The surface examined here poses a mixed chemical problem. Greasy and aromatic side chains lie close to lysines, arginines and a few acidic residues, so a binder must cover nonpolar ground while placing its charges with care. The strands and turns also expose backbone, which rewards loops able to come in close. The target was a DUF2158 domain-containing protein from an unclassified member of the Rhodospirillales, and the sequence shown may be only one of its domains. The binder was an antibody Fv, with heavy chain HC and light chain LC, each numbered sequentially from its first residue. Structures and binding outcomes alike were computed, not measured, and all remain untested by experiment.

Target sequence: MAKEKIQVGDRFITVSGYPTTWIVEREIHSPTVAPHFQLSQEGQPSRIKTLSESVLLDGNQYKRVPGPASAAA

Starting design, the first incumbent: VH: QVQLQQSGPELVRPGVSVKISCKGSGHSSKNNSMHWVRQSHVKSLEWIGVIIPAVDFINYNQRFKGKATMTVDKSSSTAYLELARLTSEDSAIYYCSRFEAREGEPYNYWGQGTTLTVSS VL: DIMLTQSPLSLPVSLGDQASISCRSSQGLLNSDGDDELEWYLQKPGQSPKLLIYKASNRYSGVPDRFSGSGSGTDFILKISRVEAEDLGVYYCFQGVKYPYTFGGGTKLEIK

Computed backbone of the complex, before any changes:
Amino acid sequence: MAKEKIQVGDRFITVSGYPTTWIVEREIHSPTVAPHFQLSQEGQPSRIKTLSESVLLDGNQYKRVPGPASAAA
Amino acid sequence: QVQLQQSGPELVRPGVSVKISCKGSGHSSKNNSMHWVRQSHVKSLEWIGVIIPAVDFINYNQRFKGKATMTVDKSSSTAYLELARLTSEDSAIYYCSRFEAREGEPYNYWGQGTTLTVSS
Amino acid sequence: DIMLTQSPLSLPVSLGDQASISCRSSQGLLNSDGDDELEWYLQKPGQSPKLLIYKASNRYSGVPDRFSGSGSGTDFILKISRVEAEDLGVYYCFQGVKYPYTFGGGTKLEIK
């Protein structure tokens, strides 16, 4: 279940290619489109991409790394 | 120095299972991903699958579903490949490998290979 | 599956020759980051494969500058400007853009 909203600091790993860690830097709101997020590559903050909420959550290209609270459970 | 050490060669009869290990040491990759590849004289290099424990992700090449099972023991940094219902067609060298992007060049390290011979 | 077709299958050379090895994919290899996920490996007898070129054109650490990769889309080439004895073995291309990941059939670089 994708109940937890995507937050700044969340990490996603590319699963459709060379595994690469991406960190959510900010949410981009628009009244006309679904939520989007700007991410930076871990270790290379100048490498930035913008992805929709649906691309990040559907699991075909990216998987969310569990946060500290869920790891502690 | 990242190193991948695989278990030794196996000679087994048809119909049994075997479990090959791959232990990582040195500076670990950020994603802890592990790929498995086999090499035979007939088909050369074939990708078996990938396991990414950090996100509980596994993808098998369809050709090896039901044949291969990949697992990881995070506490020992050891990945395993289990091969079931072995036939002579499973005879090959099996490699573990880390393919992982990073800043600059990727992590790309291969184990030494484990030779599996399935004979009657 | 993405098919990678290498040519030639065997490439006899004399030491000091230039060598060119082709890899053609059945579909494009650009990933979502805009990089061609095409790699070149050399496997010497009794050894595991060793990475030479990543993302079509970048040399891996320790790879001599006589190795170069080029190409994009579906057509890729590995060149060796002056073949040395240590370059002999089997060369494989590899794609990491779409599951299942696949290798080319190999090109054996050998002495005439």
């Amino acid at each position: 279940m994708a109940k937890e909203k995507i937050q700044v600091g969340d990490r996603f790993i590319t699963v459709s290619g060379y595994p690469t860690t991406w960190i959510v830097e900010r949410e981009i709101h628009s009244p006309t489109v679904a939520p989007h997020f700007q991410l930076s590559q871990e270790g290379q903050p100048s490498r930035i991409k913008t992805l929709s909420e649906s691309v990040l959550l559907d699991g075909n290209q990216y998987k969310r790394v569990p946060g500290p609270a869920s790891a502690a459970a | 120095q990242v190193q991948l050490q695989q278990s030794g060669p196996e000679l087994v009869r048809p119909g049994v299972s075997v479990k090959i290990s791959c232990k990582g040491s040195g500076h670990s990759s950020k994603n802890n991903s592990m790929h498995w590849v086999r090499q035979s004289h007939v088909k050369s290099l074939e990708w078996i699958g990938v396991i990414i424990p950090a996100v509980d992700f596994i993808n098998y090449n369809q050709r090896f579903k039901g044949k291969a099972t990949m697992t990881v023991d995070k506490s020992s940094s050891t990945a395993y490949l289990e091969l079931a219902r072995l036939t002579s067609e499973d005879s090959a060298i099996y490699y573990c490998s880390r393919f992982e992007a990073r800043e600059g060049e990727p992590y790309n390290y291969w184990g030494q290979g484990t030779t599996l011979t399935v004979s009657s | 599956d993405i098919m990678l077709t290498q040519s030639p299958l065997s490439l006899p050379v004399s030491l000091g020759d230039q060598a060119s090895i082709s890899c053609r994919s059945s579909q494009g290899l650009l990933n979502s980051d805009g990089d061609d996920e095409l790699e070149w490996y050399l496997q010497k007898p009794g050894q595991s494969p060793k990475l030479l070129i990543y993302k079509a054109s970048n040399r891996y650490s320790g790879v001599p500058d006589r190795f170069s990769g080029s190409g994009s889309g579906t057509d890729f080439i590995l060149k060796i400007s002056r073949v040395e004895a240590e370059d002999l073995g089997v060369y494989y291309c590899f794609q990491g853009v779409k599951y299942p990941y696949t290798f080319g059939g190999g090109t054996k670089l050998e002495i005439k």

### Candidate 1: LC Y99W

Basically, LC Y99W was predicted to push binding nowhere, and the incumbent stayed. Position 99 lies in CDR-L3. Neither the tyrosine nor the tryptophan could be placed reliably against the target, so no contact accounts for the result. Both are large aromatic residues, which may be why the exchange mattered so little.

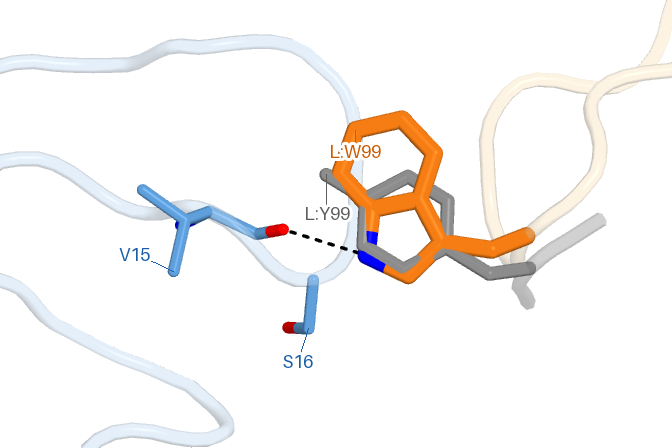
LC Y99W, with the old side chain in gray, the new one in orange and target residues V15 and S16 in blue. Each close-up shows one of several predicted models, with close polar atoms joined by dashes; the text follows the consensus of the predictions, so the two can differ.

### Candidate 2: HC F57I

As a result of HC F57I, affinity toward the target was predicted to be lost, and the mutation was not kept. F57 sits in CDR-H2. The models gave no dependable placement for either side chain, so the contacts offer no explanation. The swap did replace a flat aromatic ring with a smaller aliphatic group, and that loss of aromatic surface may have counted against it.

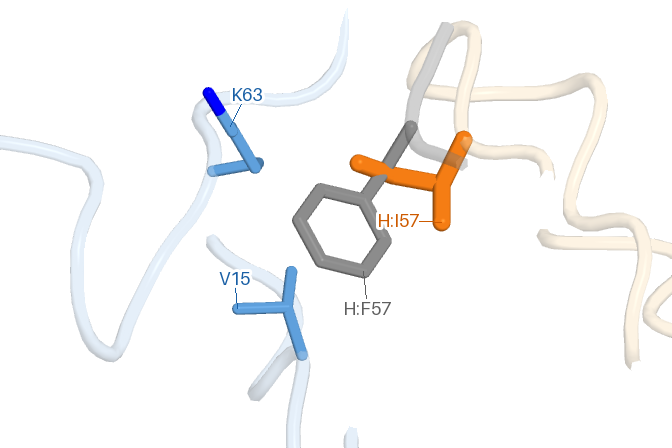
HC F57I in CDR-H2, drawn with target residues V15 and K63.

### Candidate 3: HC F99M

HC F99M appeared inconsequential for binding in the predictions, and F99 was retained. This CDR-H3 phenylalanine had no reliable modelled placement, whereas M99 was seen resting against the target's Y18. Methionine is also nonpolar and fairly large, so it plausibly served about as well as phenylalanine beside an aromatic neighbor.

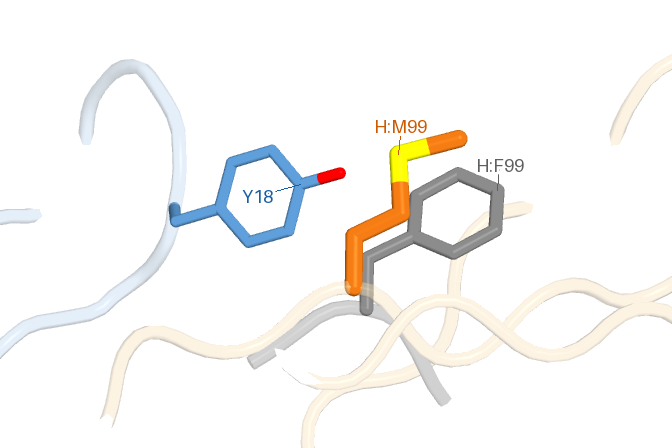
HC F99M in CDR-H3, drawn with target residue Y18.

### Candidate 4: HC E103G

Basically, HC E103G was predicted to push binding strongly upward, and it became the new incumbent. In CDR-H3, E103 had no dependable placement. G103, by contrast, formed a backbone-to-backbone hydrogen bond with the target's E42. Glycine has no side chain to hold the two backbones apart, which probably helped the loop come this close.

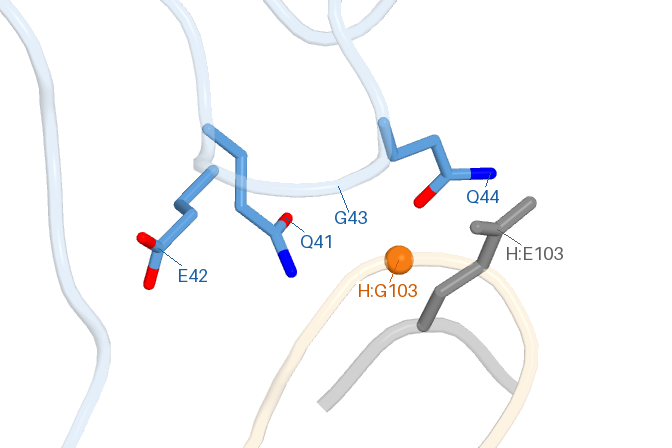
HC E103G in CDR-H3, drawn with target residues Q41, E42, G43 and Q44.

### Candidate 5: HC G103P

As a result of HC G103P, affinity toward the target was predicted to be lost by a wide margin, and G103 stayed. The incumbent's glycine joined its backbone to that of the target's E42. With proline there, the placement was no longer dependable and that bond was not seen. Proline stiffens the chain, so the loop may have been unable to keep the shape that glycine allowed.

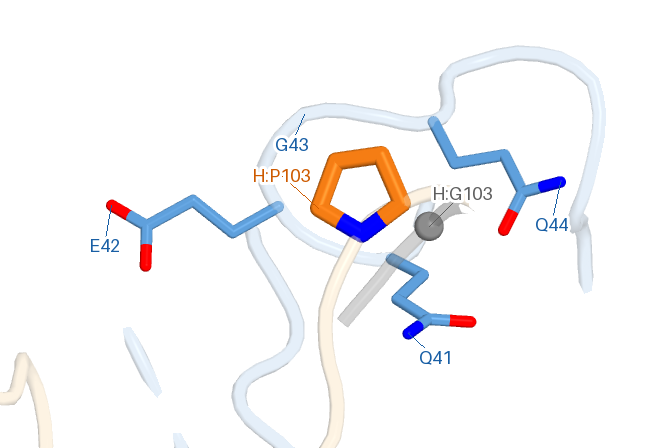
HC G103P in CDR-H3, drawn with target residues Q41, E42, G43 and Q44.

### Candidate 6: HC F57N + LC D35G

HC F57N + LC D35G appeared detrimental to binding in the predictions, and neither mutation was carried forward. In CDR-H2, F57 had lain against the target's V15. N57 still touched V15, and it added contact and a hydrogen bond with K63. In CDR-L1, D35 had made a salt bridge with the target's R47, while G35 made no lasting contact. LC Y99 gained a hydrogen bond to the backbone of G17. Losing an acid opposite an arginine may have outweighed these gains, but the pair was not separated.

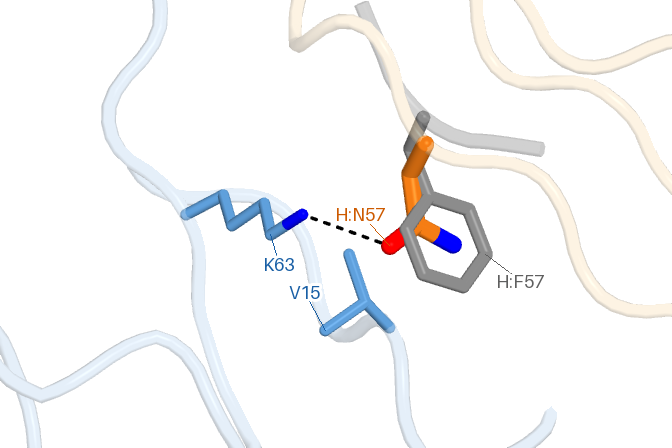
HC F57N, one of this candidate's two mutations, drawn with target residues V15 and K63.

### Candidate 7: HC F57I

Basically, HC F57I, now made in the G103 background, was predicted to push binding sharply downward, and F57 remained. The phenylalanine had been in contact with the target's V15, whereas isoleucine had no reliable placement. Isoleucine is nonpolar too, so greasiness alone was apparently not enough. The broader aromatic ring probably covered this patch better.

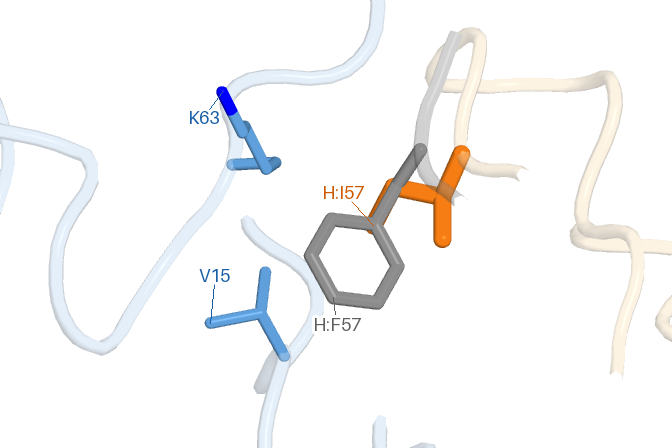
HC F57I in the G103 background, drawn with target residues V15 and K63.

### Candidate 8: HC S33A + HC G103N

As a result of HC S33A + HC G103N, affinity toward the target was predicted to be lost, and the incumbent was unchanged. In CDR-H1, S33 had touched the target's P19, and A33 still did. In CDR-H3, the backbone bond between G103 and E42 gave way to faint contacts of N103 with E42, G43 and Q44. HC I52 also lost I13, HC E100 lost P19 and LC E37 lost Y18. The added side chain at 103 may have kept the loop from its close approach, though the two mutations were not tested apart.

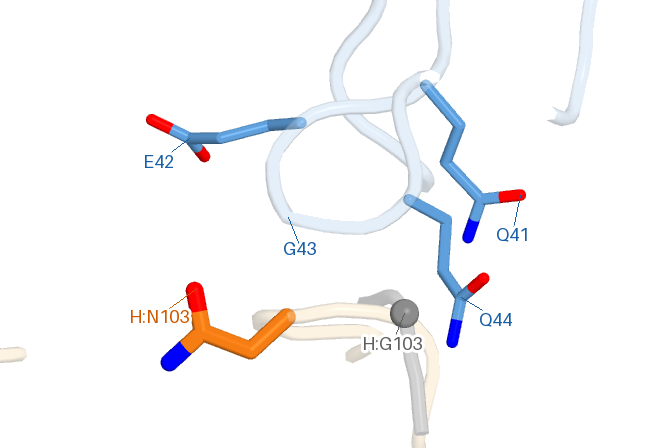
HC G103N, one of this candidate's two mutations, drawn with target residues Q41, E42, G43 and Q44.

### Candidate 9: HC S33F + HC F99V

HC S33F + HC F99V appeared detrimental to binding in the predictions, and both positions kept their earlier residues. F33 reached V15, Y18 and P19 on the target, where S33 had met only P19. V99 touched Y18 and P19, where F99 had met Y18. LC Y101 also gained S16. Elsewhere, HC I52 moved from I13 to V15, HC E100 lost P19 and HC A101 lost Y18. The bulkier residue at 33 may have displaced its neighbors, but the effect cannot be assigned to either mutation.

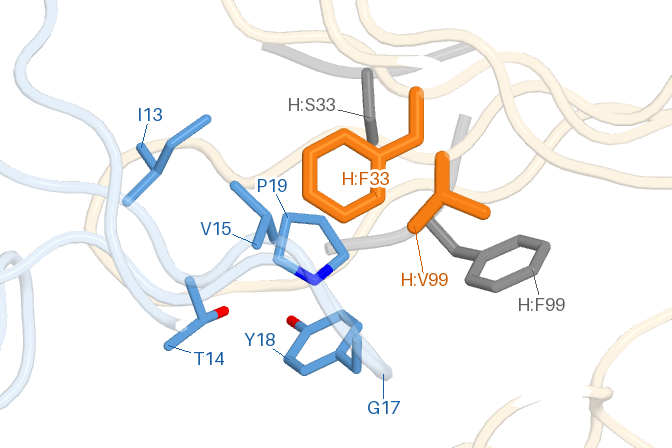
HC S33F and HC F99V, drawn with target residues I13, T14, V15, G17, Y18 and P19.

### Candidate 10: HC G103H + LC S32E

Basically, HC G103H + LC S32E was predicted to push binding downward, and neither change was adopted. In CDR-H3, the glycine's backbone bond with E42 was replaced by a hydrogen bond from the H103 side chain to the backbone of G43, with contact to the same residue. In CDR-L1, S32 had only grazed the target's K49, whereas E32 formed a salt bridge with it and a hydrogen bond with Y62. LC D33 gained a salt bridge with R47, while HC E100 lost P19 and LC E39 lost Y18. New charge pairing did not rescue the candidate, and the bulk of histidine at 103 may be part of the reason.

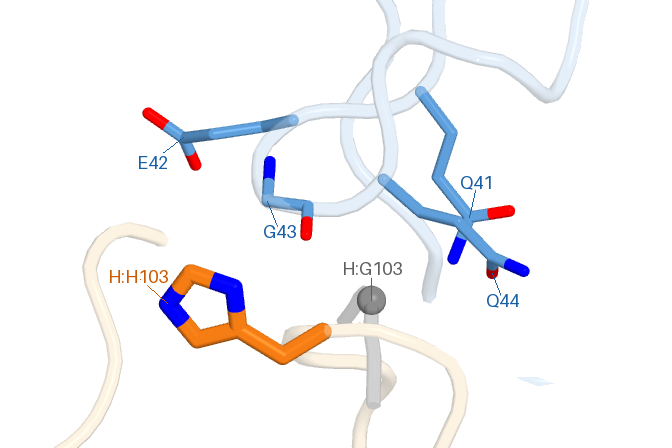
HC G103H, one of this candidate's two mutations, drawn with target residues Q41, E42, G43 and Q44.

### Candidate 11: HC H35Y + LC E37D

As a result of HC H35Y + LC E37D, affinity toward the target was predicted to be lost, and the incumbent held. In CDR-H1, H35 had rested on the target's P19, while Y35 made only slight contact with G17. In CDR-L1, E37 had lain along Y18, but D37 merely brushed S16, G17 and Y18. LC S32 gained a hydrogen bond with Q61. HC I52 traded I13 for V15, HC E100 lost P19 and HC A101 lost Y18. Aspartate is shorter than glutamate, which may have thinned the contact with Y18, but the two mutations remain entangled.

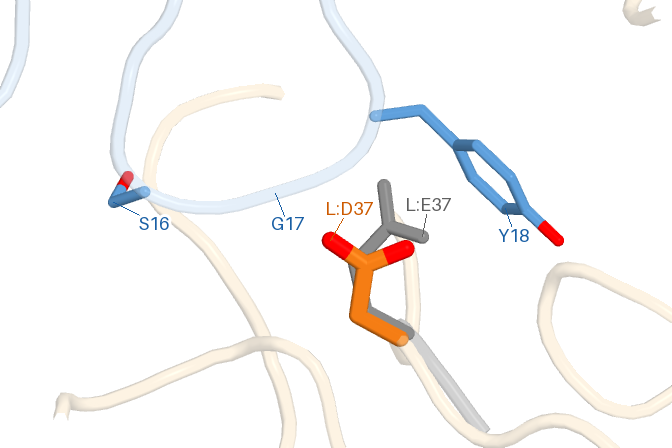
LC E37D, with the old binder laid onto the new pose, drawn with target residues S16, G17 and Y18.

### Candidate 12: HC N31V

HC N31V appeared beneficial to binding in the predictions and was carried forward as the new incumbent. Neither N31 nor V31, in CDR-H1, made a lasting contact with the target. The visible changes were at HC E100, which gained a hydrogen bond with T21 but also came near E42, an acid of like charge. These contacts do not show how a residue away from the interface produced the gain.

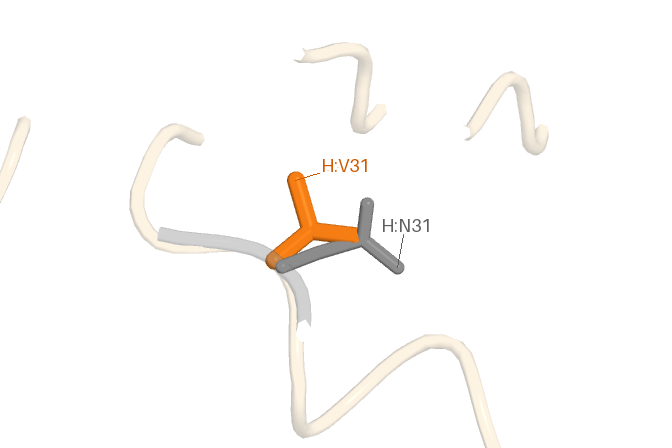
HC N31V in CDR-H1, with no target residue close enough to be drawn.

### Candidate 13: HC A101N + LC E37Y

Basically, HC A101N + LC E37Y was predicted to push binding upward, and both mutations entered the incumbent. In CDR-H3, A101 had touched the target's Y18 and T20 and shared a backbone hydrogen bond with P19. N101 kept all of this and added a hydrogen bond with T20. In CDR-L1, Y37 took over E37's contact with Y18. HC R102 gained contact with E42 and LC D33 a salt bridge with R47, while HC S33 lost P19, HC R102 lost its backbone bond to Q41 and LC D33 lost W22. A polar side chain beside a threonine and an aromatic one beside a tyrosine are both sensible matches, but this result does not divide the credit.

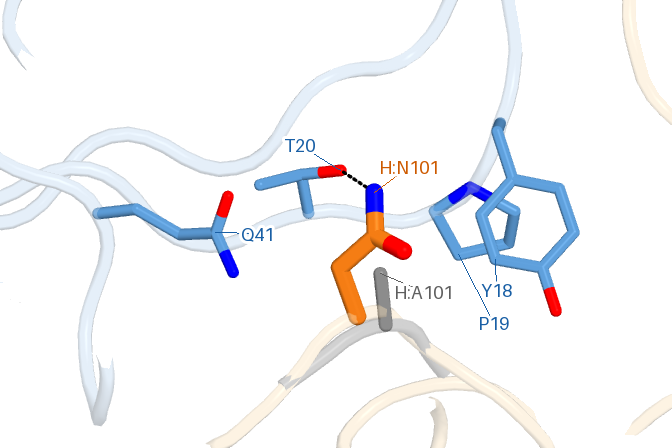
HC A101N, one of this candidate's two mutations, drawn with target residues Y18, P19, T20 and Q41.

### Candidate 14: LC G96N

As a result of LC G96N, affinity toward the target was predicted to be lost by a wide margin, and G96 was kept. This CDR-L3 glycine had paired its backbone with that of the target's Y18. N96 paired with G17 instead and lay against it, and the whole pose shifted. HC V55 gained I13, HC N108 a hydrogen bond with Y18 and LC Y37 contact with G17. HC N32, however, lost I13 and its hydrogen bond with T21, and HC I52 lost I13. The added side chain probably did not fit where glycine had allowed close backbone contact.

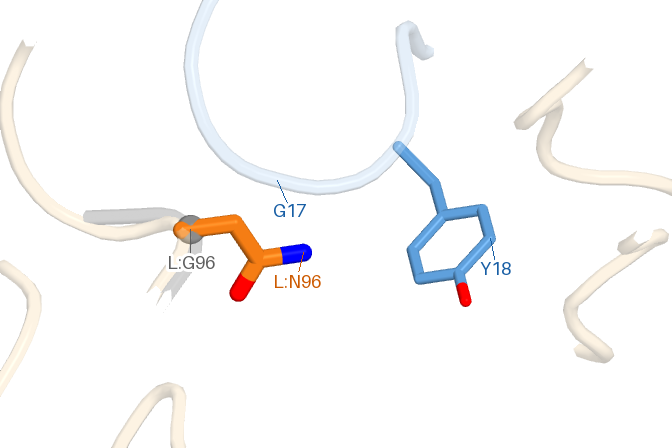
LC G96N, with the old binder laid onto the new pose, drawn with target residues G17 and Y18.

### Candidate 15: HC V55Q + HC P106D

HC V55Q + HC P106D appeared strongly detrimental to binding in the predictions, and both original residues stayed. V55, in CDR-H2, had touched the target's K63 and V65, while P106, in CDR-H3, had rested on Y18. Neither replacement had a reliable placement. The pair exchanged two nonpolar residues for a polar one and a charged one, which may have weakened nonpolar contact, but their separate effects are unknown.

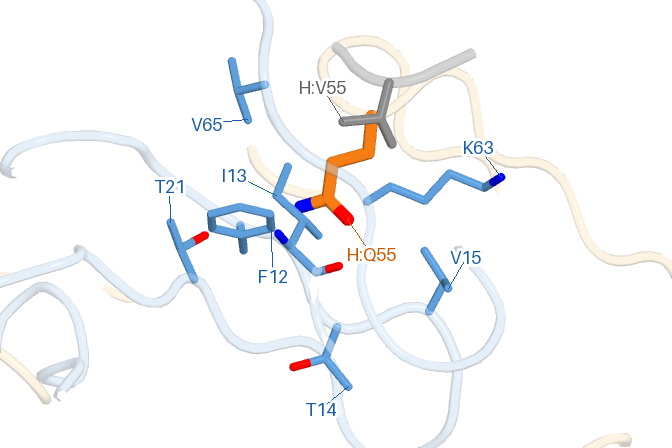
HC V55Q, with the variant laid onto the incumbent's pose, drawn with target residues F12, I13, T14, V15, T21, K63 and V65.

### Candidate 16: HC N108A

Basically, HC N108A was predicted to push binding far downward, and N108 was retained. Neither residue, near the end of CDR-H3, made a lasting contact with the target. LC Y99 and LC Y101 gained hydrogen bonds to the backbones of G17 and Y18, respectively. HC N32 lost its hydrogen bond with T21, HC F99 lost P19, and HC E100 no longer sat near E42. Alanine lacks asparagine's polar group, which may have supported the loop from within, but the contacts do not establish this.

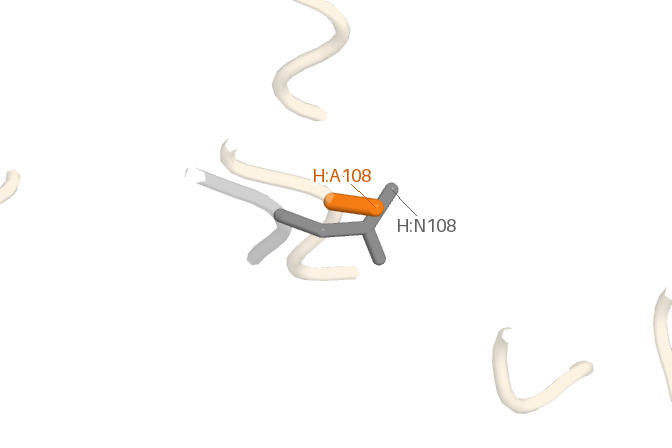
HC N108A in CDR-H3, with no target residue close enough to be drawn.

### Candidate 17: LC Y101N

As a result of LC Y101N, affinity toward the target was predicted to be neither gained nor lost, and Y101 stayed. In CDR-L3, both side chains formed a hydrogen bond to the backbone of the target's G17. HC S33, H35 and I52 gained contact with P19, while HC F99 lost it and HC N32 lost I13 and T21. Both residues are polar, and keeping the shared hydrogen bond probably explains much of the tolerance.

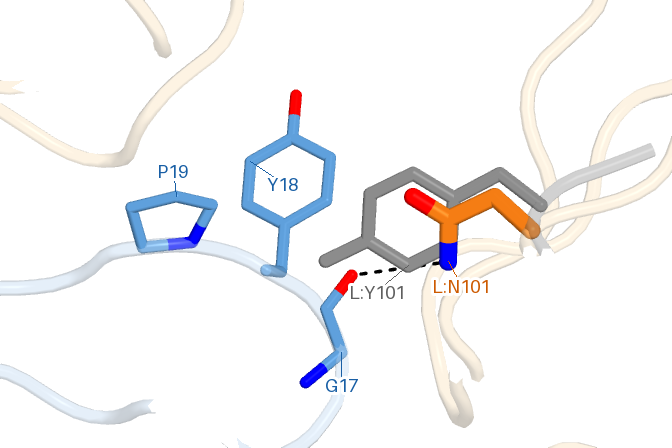
LC Y101N in CDR-L3, drawn with target residues G17, Y18 and P19.

### Candidate 18: LC Y37L

LC Y37L appeared detrimental to binding in the predictions, and Y37 was kept. Both residues, in CDR-L1, touched the target's Y18. With leucine, HC S33 and I52 gained P19 and LC D33 formed a salt bridge with K49, but HC N32 lost I13 and T21 and HC F99 lost P19. Since leucine is also nonpolar, the aromatic character of tyrosine was probably what suited Y18.

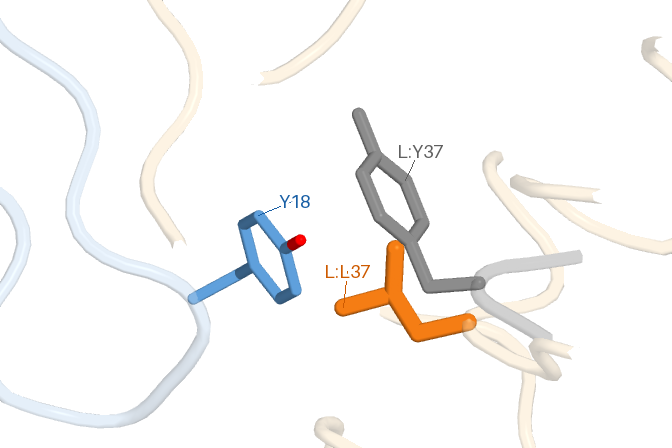
LC Y37L in CDR-L1, drawn with target residue Y18.

### The final design

The best design overall was the incumbent from candidate 13, carrying HC E103G, N31V and A101N with LC E37Y. It was predicted to bind far better than the starting design, and its modelled interface was moderately certain.

Final design: VH: QVQLQQSGPELVRPGVSVKISCKGSGHSSKVNSMHWVRQSHVKSLEWIGVIIPAVDFINYNQRFKGKATMTVDKSSSTAYLELARLTSEDSAIYYCSRFENRGGEPYNYWGQGTTLTVSS VL: DIMLTQSPLSLPVSLGDQASISCRSSQGLLNSDGDDYLEWYLQKPGQSPKLLIYKASNRYSGVPDRFSGSGSGTDFILKISRVEAEDLGVYYCFQGVKYPYTFGGGTKLEIK

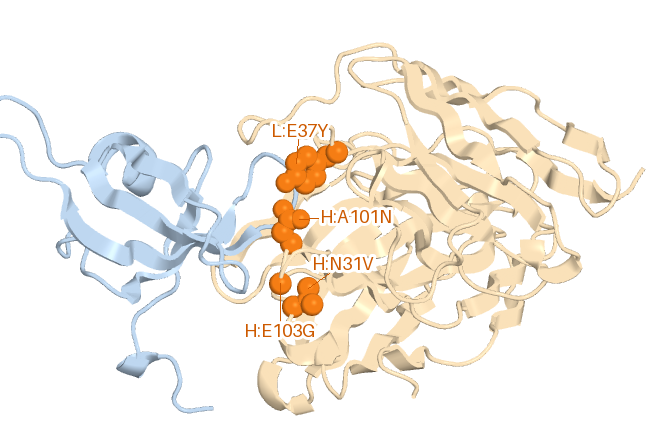
The whole final complex, with the target in pale blue, the binder in pale orange and the side chains that differ from the start as orange spheres.

### What this target wants from a binder

The predictions favored glycine at two points of close backbone approach. At HC 103, glutamate and proline were each much worse alone, and asparagine and histidine were worse in company with other mutations. At LC 96, asparagine was much worse.

Aromatic residues were favored at HC 57, near V15, and at LC 37, against Y18. Isoleucine failed twice at the first and leucine once at the second, so a merely greasy side chain was a poor substitute. HC 99, also near Y18, accepted methionine in the starting design, while valine was tested only alongside another mutation. HC V55 and P106 are best left nonpolar, although their replacements were tried only as a pair.

Acids at LC 33 and 35 suited the target's R47, and HC R102 suited E42. Acids crowding E42, or bases crowding R47, are best avoided on charge grounds. HC N101 offered a hydrogen bond to T20, but its gain came jointly with LC Y37. LC 101 tolerated either tyrosine or asparagine, both able to bond to the backbone of G17.

Finally, HC N108 and V31 mattered in the predictions without lasting contact of their own. Residues behind the interface therefore deserve the same caution as those within it.